# Designing a minibinder for a sulfur carrier protein

The starting design is a 92-residue minibinder that rests its first and third helices against the molybdopterin synthase sulfur carrier subunit from Cyanobacteriota.

Target: MTEPITIVVKLFAAYQEAYQVDQLTWQFPANSPVSCVLDRCLAEHPQLQNWRDLTRFGINLEFVSPQTLLQDGDEVVLIPPVSGG

Starting design: PVEVEERAIAELERLIEEIEEAVRRGDTRRIRRLAKRLSSVVVKSMIRQLIIGRKLTPEEKRRAAELYERLWRIESRAMRVLEFVEELLAAQ

Predicted starting complex, target first:
């Protein structure tokens, strides 16, 4: 709709393991919700699909709802469920 | 009088900035250490405000309103940062 925005995805735990890097720089259309970040991760790594409803979103060190709109320069963290430890 | 509150604001802001950088670098040990310090500073600040707020007249509260609003905002952010960081560390 408008100019794309650029965000940084800082990867931890299973997401870091899936991508084998510490972070990604991605572009999304303006007005994209943060859930779009997870949608892309799960499309690229379907083995993580069961974590969709258990993953929480962080932007700038705070939890946000999946519907929160991304802003240019946001640092996004995907927090998977705690697995036994 | 206002020096204590301004120092608390500055320290909370600085600690949050340091946590941002530690998360950016993936430095789990530093994140944990800074989170403990942030928790201590914010709790002490909230207790101090509770004690001082009981002693202020309505006029004194009015004169300091902007300062206390700034302090409340940064304390509230600090609490949300702590919640986030605890979950981040637990997922590691």

Binder I19, V23, V81, F84 and L88 cover a largely hydrophobic patch around target F12, L61 and F63, while binder arginines pair with target E62 and E75. All structures and binding outcomes here are computed, not measured in a laboratory.

Each candidate alters the parent sequence, the best design so far, and is compared with it. Residues are the binder's unless marked as the target's.

## V42P

V42, in helix 2, makes no steady target contact. What does proline do here?

Result: Predicted affinity holds about level, and the parent sequence stays. P42 also sits off the interface, although R77 gains packing against target E62.

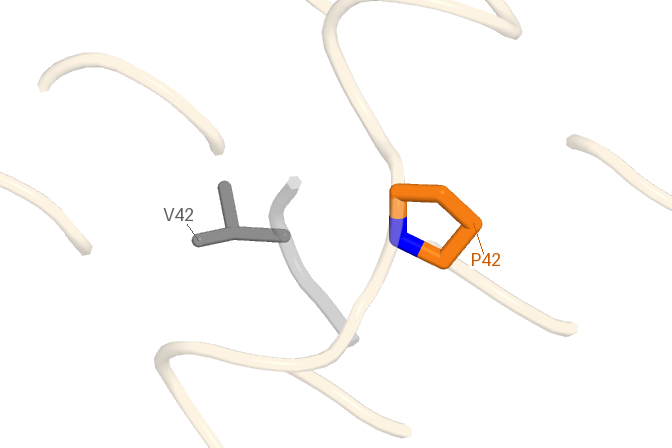
V42P, with the old binder overlaid on the new pose: old side chain gray, new orange, and no target residues (otherwise blue) near enough to draw. Throughout, dashed lines are the polar contacts of just the one model drawn; a bond that most other predictions lack is treated as absent in the text.

## E20R + V42P + L50I

E20, in helix 1, lies against target L61; V42 and L50 have no lasting target contacts. How does a charge reversal fare alongside two helix 2 changes?

Result: Predicted affinity rises, and all three changes enter the parent sequence. R20 still meets target L61. Its charge may suit nearby target E75, but its contribution is not isolated.

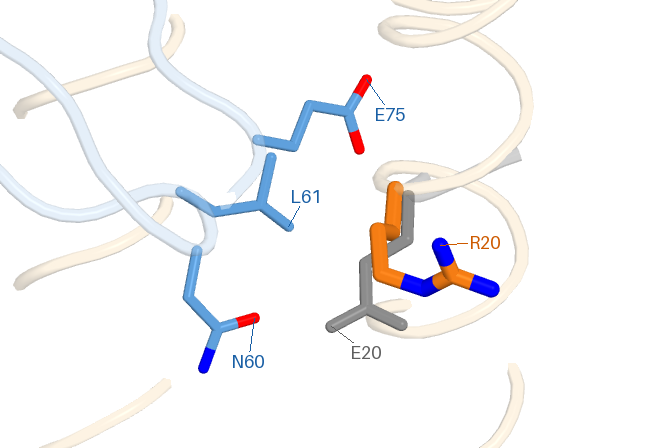
E20R with target N60, L61 and E75.

## R80S + F84H

In helix 3, R80 forms a salt bridge with target E62, and F84 nestles among target G58, L61, E62, F63, V77 and I79. Can smaller polar residues serve?

Result: Predicted affinity falls sharply, and no reliable pose emerges. Removing a charge pair while making a central ring polar probably undermines the interface.

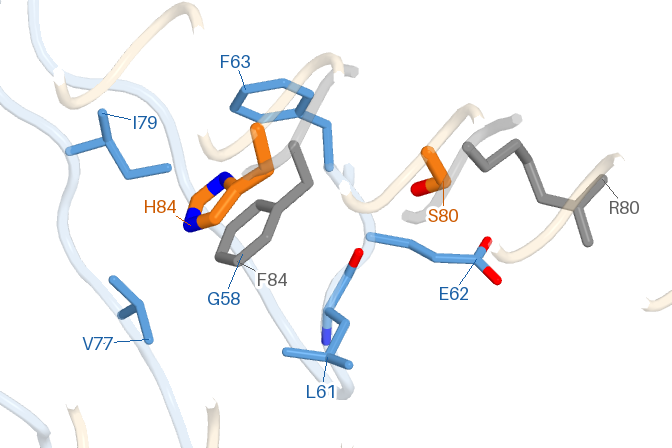
R80S + F84H overlaid on the earlier pose, with target L61, E62 and F63.

## R20K + L88F

R20 touches target L61, and L88, in helix 3, touches target F12. What do lysine and an aromatic ring offer?

Result: Predicted affinity is little changed, so neither is kept. K20 adds a hydrogen bond to target N60, and F88 reaches target F12, V77 and I79. Extra contacts need not improve a design.

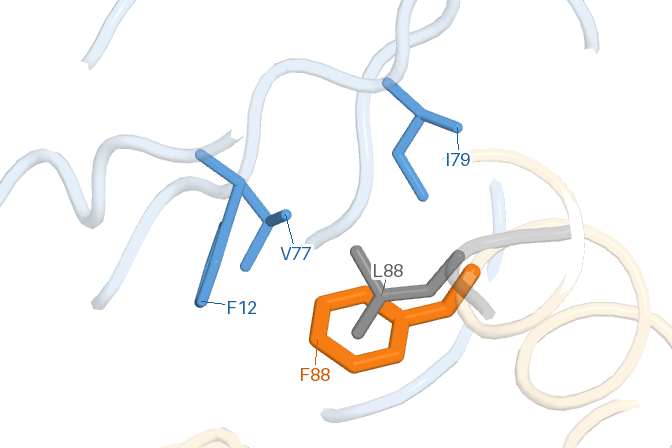
L88F with target F12, V77 and I79.

## R80Y + E87S + Q92G

R80 pairs with target E62, E87 in helix 3 rests on target F63, and terminal Q92 meets target F12. What if all three change?

Result: Predicted affinity falls. Y80 touches target E62 without a salt bridge, S87 stays on target F63, and G92 only grazes target A13. R24 also loses packing against target E75. The missing bridge is one plausible cause.

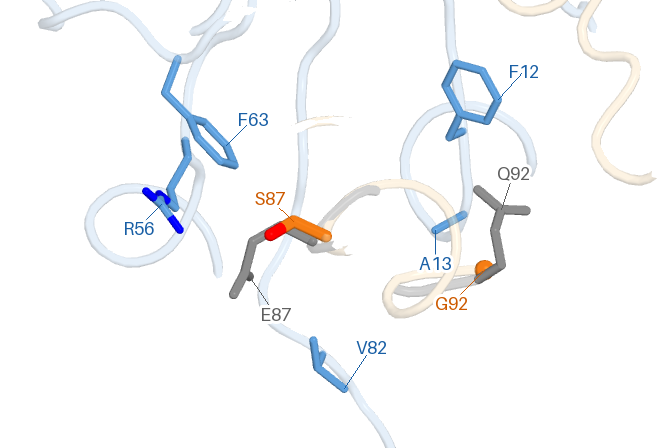
E87S + Q92G with target F12, A13 and F63.

## A90I

A90, late in helix 3, contacts target V82. Does more hydrophobic bulk matter?

Result: There is no clear shift in predicted affinity, and alanine stays. I90 meets the same residue, suggesting a tolerant edge.

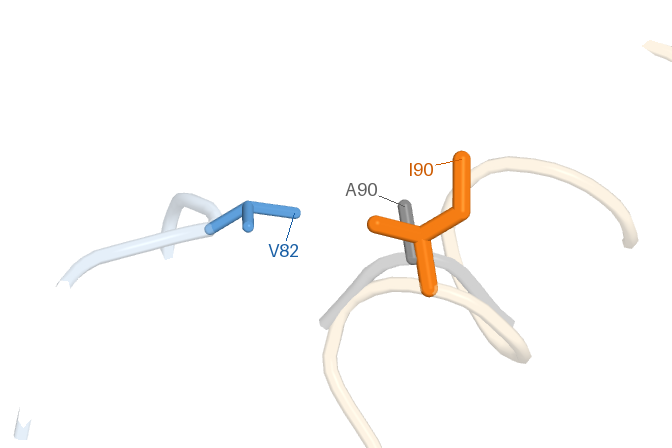
A90I with target V82.

## I16V + F84M + L88F

I16, in helix 1, brushes target L61; F84 fills the central patch, and L88 meets target F12. Are other hydrophobic shapes interchangeable with these?

Result: Predicted affinity falls steeply, leaving the binder's placement uncertain. L88F is tolerated alongside R20K, so suspicion rests more on F84M or I16V.

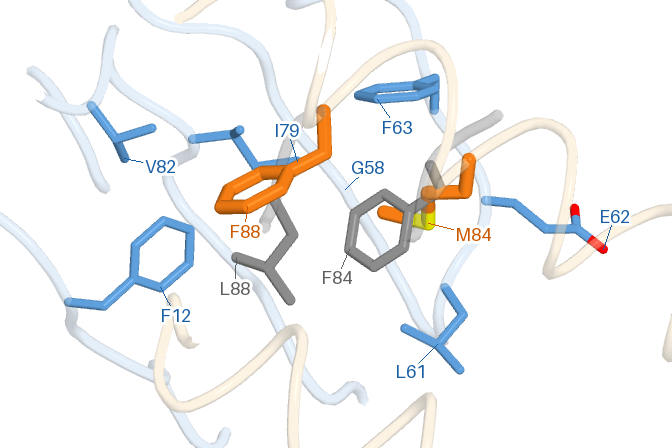
F84M + L88F with target F12, L61, F63 and I79.

## E83V + L88W

E83, in helix 3, leans on target F63, and L88 on target F12. How do valine and tryptophan suit these aromatic partners?

Result: Predicted affinity falls, although both contacts persist and E87 gains a salt bridge to target R56. Tryptophan may be too bulky, but the contacts do not explain the loss.

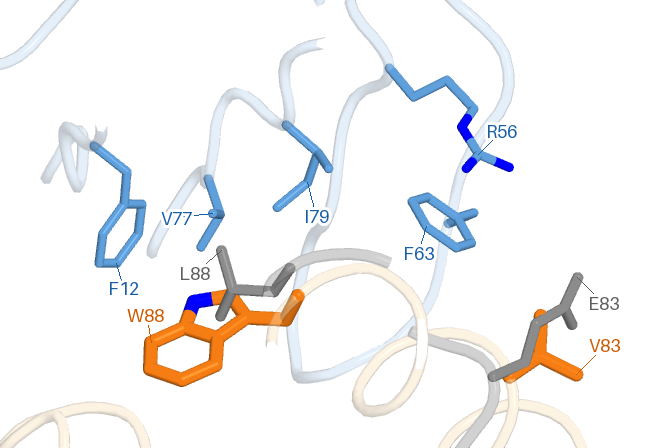
E83V + L88W with target F12, R56 and F63.

## E83R + F84Y

E83 and the central F84 both touch target F63. What follows from reversing one's charge and giving the other a hydroxyl?

Result: The candidate's predicted affinity falls, despite a new bridge from E87 to target R56. R83 loses steady contact, and Y84 no longer reaches target V77. The hydroxyl may fit poorly, or target R56 may repel R83.

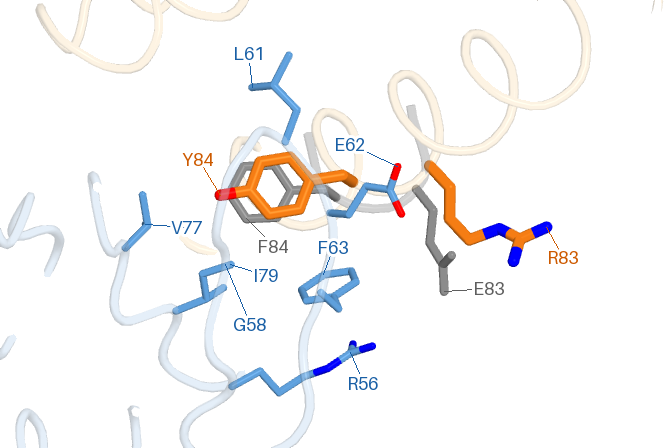
E83R + F84Y with target R56, F63 and V77.

## P1S + I51E

Neither terminal P1 nor I51, in helix 2, steadily touches the target. Can polar replacements make a difference?

Result: Predicted affinity rises, and both join the parent sequence. S1 and E51 remain off the interface, so contacts offer no explanation.

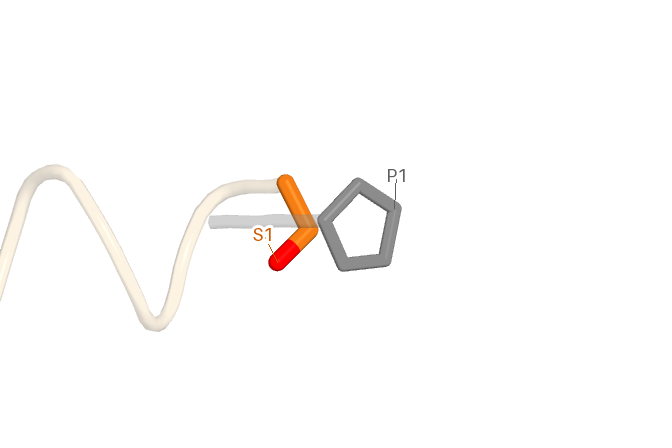
P1S, with no target residue near enough to draw.

## R77S + F84K + L88M

R77, in helix 3, bonds to the backbone of target N60 and pairs with target E62. F84 covers the central patch, while L88 touches target F12 and I79. Can serine, lysine and methionine take over?

Result: Predicted affinity falls a long way, with no dependable pose. Burying lysine's charge and losing the arginine's bonds are both likely costs.

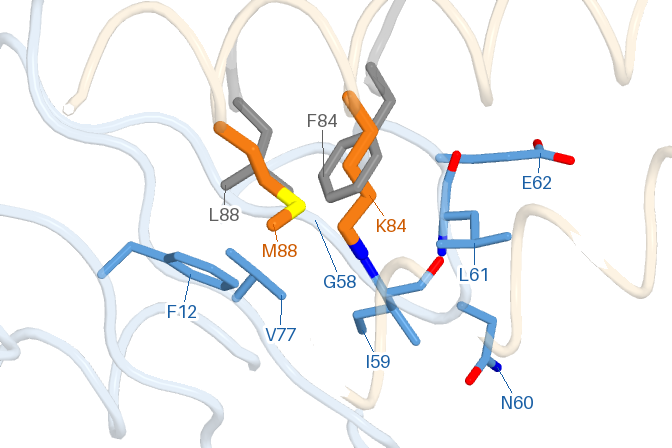
F84K + L88M overlaid on the earlier pose, with target F12, L61 and V77.

## R77M + F84Y + E87H

R77 holds target N60 and E62, while F84 and E87 share target F63. What happens if position 84 stays aromatic as these neighbours change?

Result: Predicted affinity falls heavily, and the binder cannot be placed with confidence. Methionine cannot reproduce arginine's polar bonds, which may compound a poor fit of tyrosine.

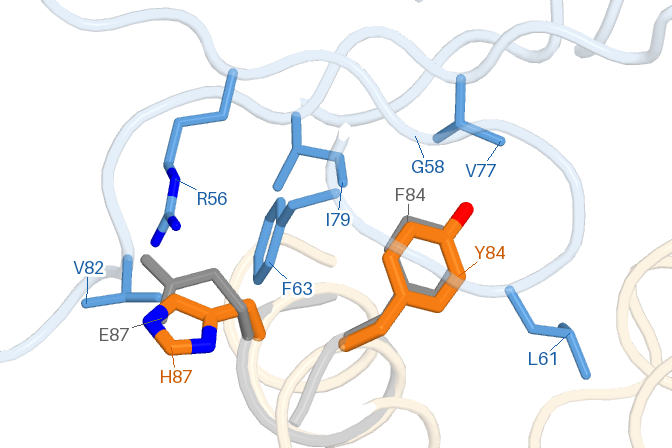
F84Y + E87H with target R56, L61 and F63.

## I19L + R80F

I19, in helix 1, sits against target L61, and R80 bridges to target E62. How do leucine and phenylalanine compare?

Result: Predicted affinity falls sharply, without a trustworthy pose. Every candidate replacing R80 has lost ground, suggesting its charge matters, though none changes it alone.

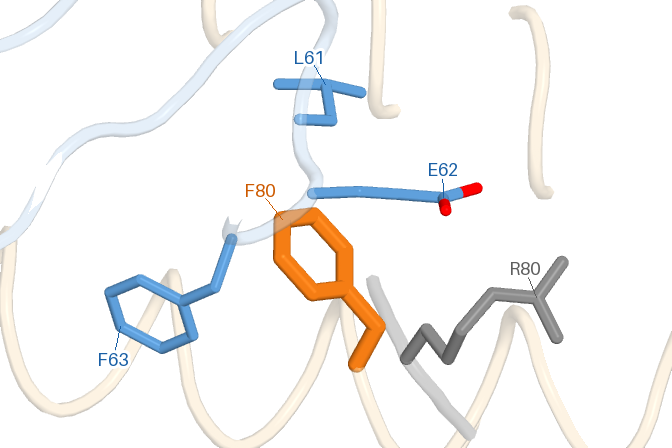
R80F overlaid on the earlier pose, with target L61, E62 and F63.

## I16R

I16 makes only glancing contact with target L61. Is there room for arginine?

Result: Predicted affinity falls greatly. R16 still skims target L61, but R77 loses its hydrogen bond to the backbone of target N60. The long, charged side chain may disturb the packing that positions R77.

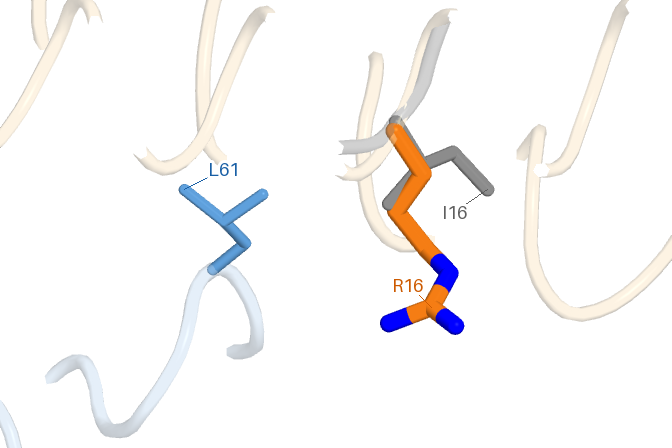
I16R with target L61.

## E66P

E66 lies early in helix 3, without steady target contact. What comes of a backbone-restricting proline?

Result: Predicted affinity rises, and P66 is carried forward. It gains no target contact, so the cause is unclear; an effect on helix positioning is possible.

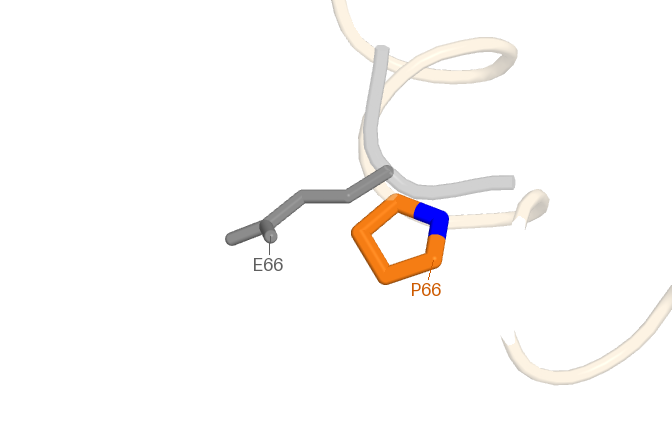
E66P, with no target residue near enough to draw.

## A64L + M79L

A64 and M79, both in helix 3, lie outside the interface. Do leucines alter anything?

Result: Predicted affinity stays about the same, and neither is adopted. Both leucines likewise lack steady target contacts.

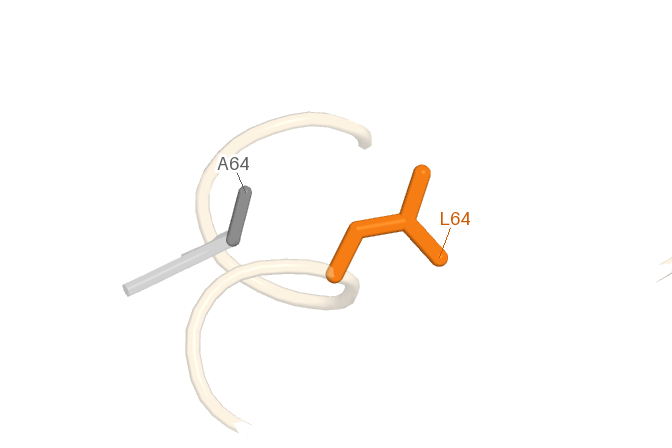
A64L, with no target residue near enough to draw.

## R24E

R24, in helix 1, makes a backbone hydrogen bond with target K10 and a salt bridge with target E75. What does reversing its charge do?

Result: Predicted affinity falls steeply. E24 merely brushes target K10, Q23 and E75, and R20 also loses a salt bridge to target E75. Repulsion between the glutamates probably loosens this region.

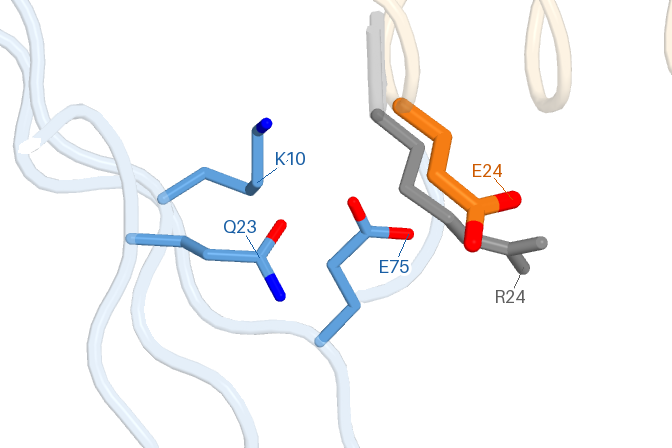
R24E with target K10, Q23 and E75.

## E17G + G53L + E87A

E17 in helix 1 and G53 in helix 2 make no steady target contact; E87 lies on target F63. What does removing two acids and adding a leucine bring?

Result: Predicted affinity rises, making this the parent sequence. A87 still touches target F63, although packing is lost between R77 and target E62 and between A90 and target V82. Alanine may suit the hydrophobic surroundings, but no single change can be credited.

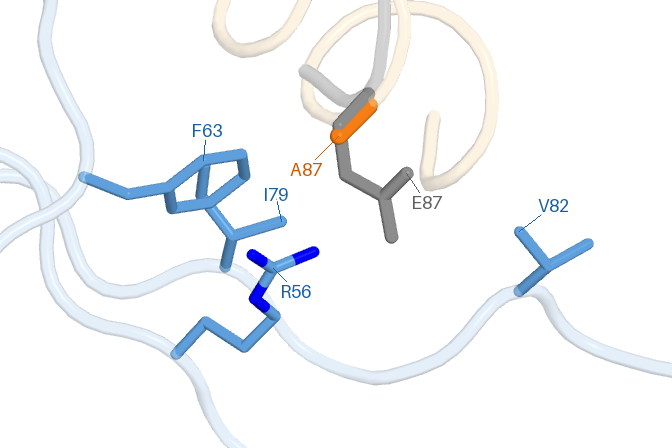
E87A with target R56, F63, I79 and V82.

## R20E + A87E

R20 rests on target L61, and A87 on target F63. What if both return to glutamate?

Result: Predicted affinity falls, so the parent sequence stands. Both contacts survive, hinting that added negative charge is unwelcome at one or both positions.

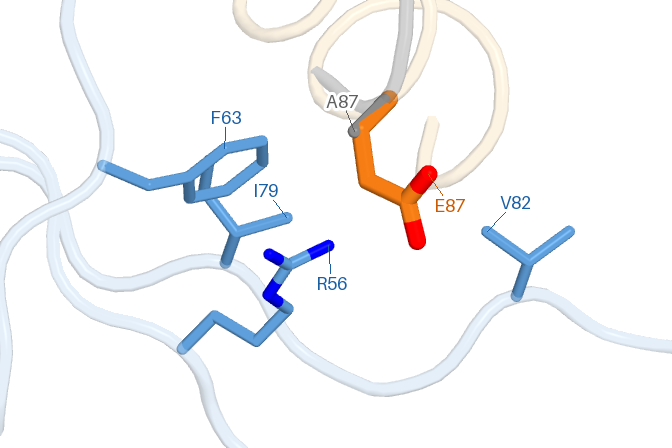
A87E with target R56, F63, I79 and V82.

## What this target wants from a binder

The best design carries P1S + E17G + E20R + V42P + L50I + I51E + G53L + E66P + E87A. Its predicted affinity is far above the starting design's, and its interface is modelled with confidence.

Final design: SVEVEERAIAELERLIGEIREAVRRGDTRRIRRLAKRLSSVPVKSMIRQIEILRKLTPEEKRRAAPLYERLWRIESRAMRVLEFVEALLAAQ

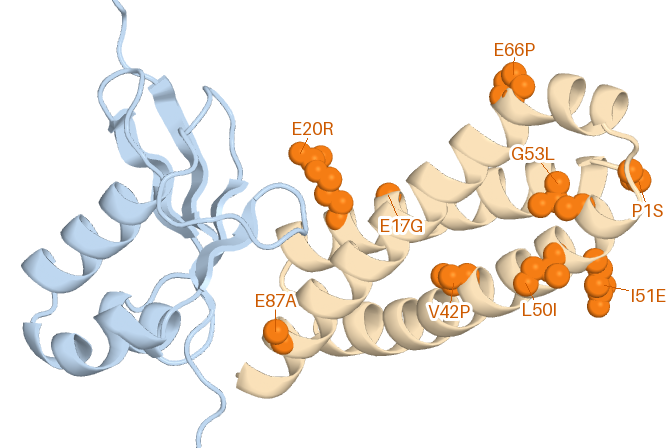
The final complex, with the target pale blue, the binder pale orange and side chains that differ from the start as orange spheres.

The predictions favor a hydrophobic centre: phenylalanine at binder position 84, spanning target G58, L61, E62, F63, V77 and I79. Around it, aliphatic I19, V23 and V81 cover target L61, and L88 meets target F12 and I79.

At the rim, they favor arginines: R24 for target E75, R77 for target N60 and E62, and R80 for target E62. Arginine at 20 with alanine at 87 is preferred to two glutamates. Some changes away from the interface also help, for reasons the contacts do not reveal.

The clearest things to avoid are glutamate at 24 and arginine at 16, each sharply lowering predicted affinity on its own. Replacing R77, R80 or F84, or putting tryptophan at 88, is also disfavored, though that evidence comes from combined changes.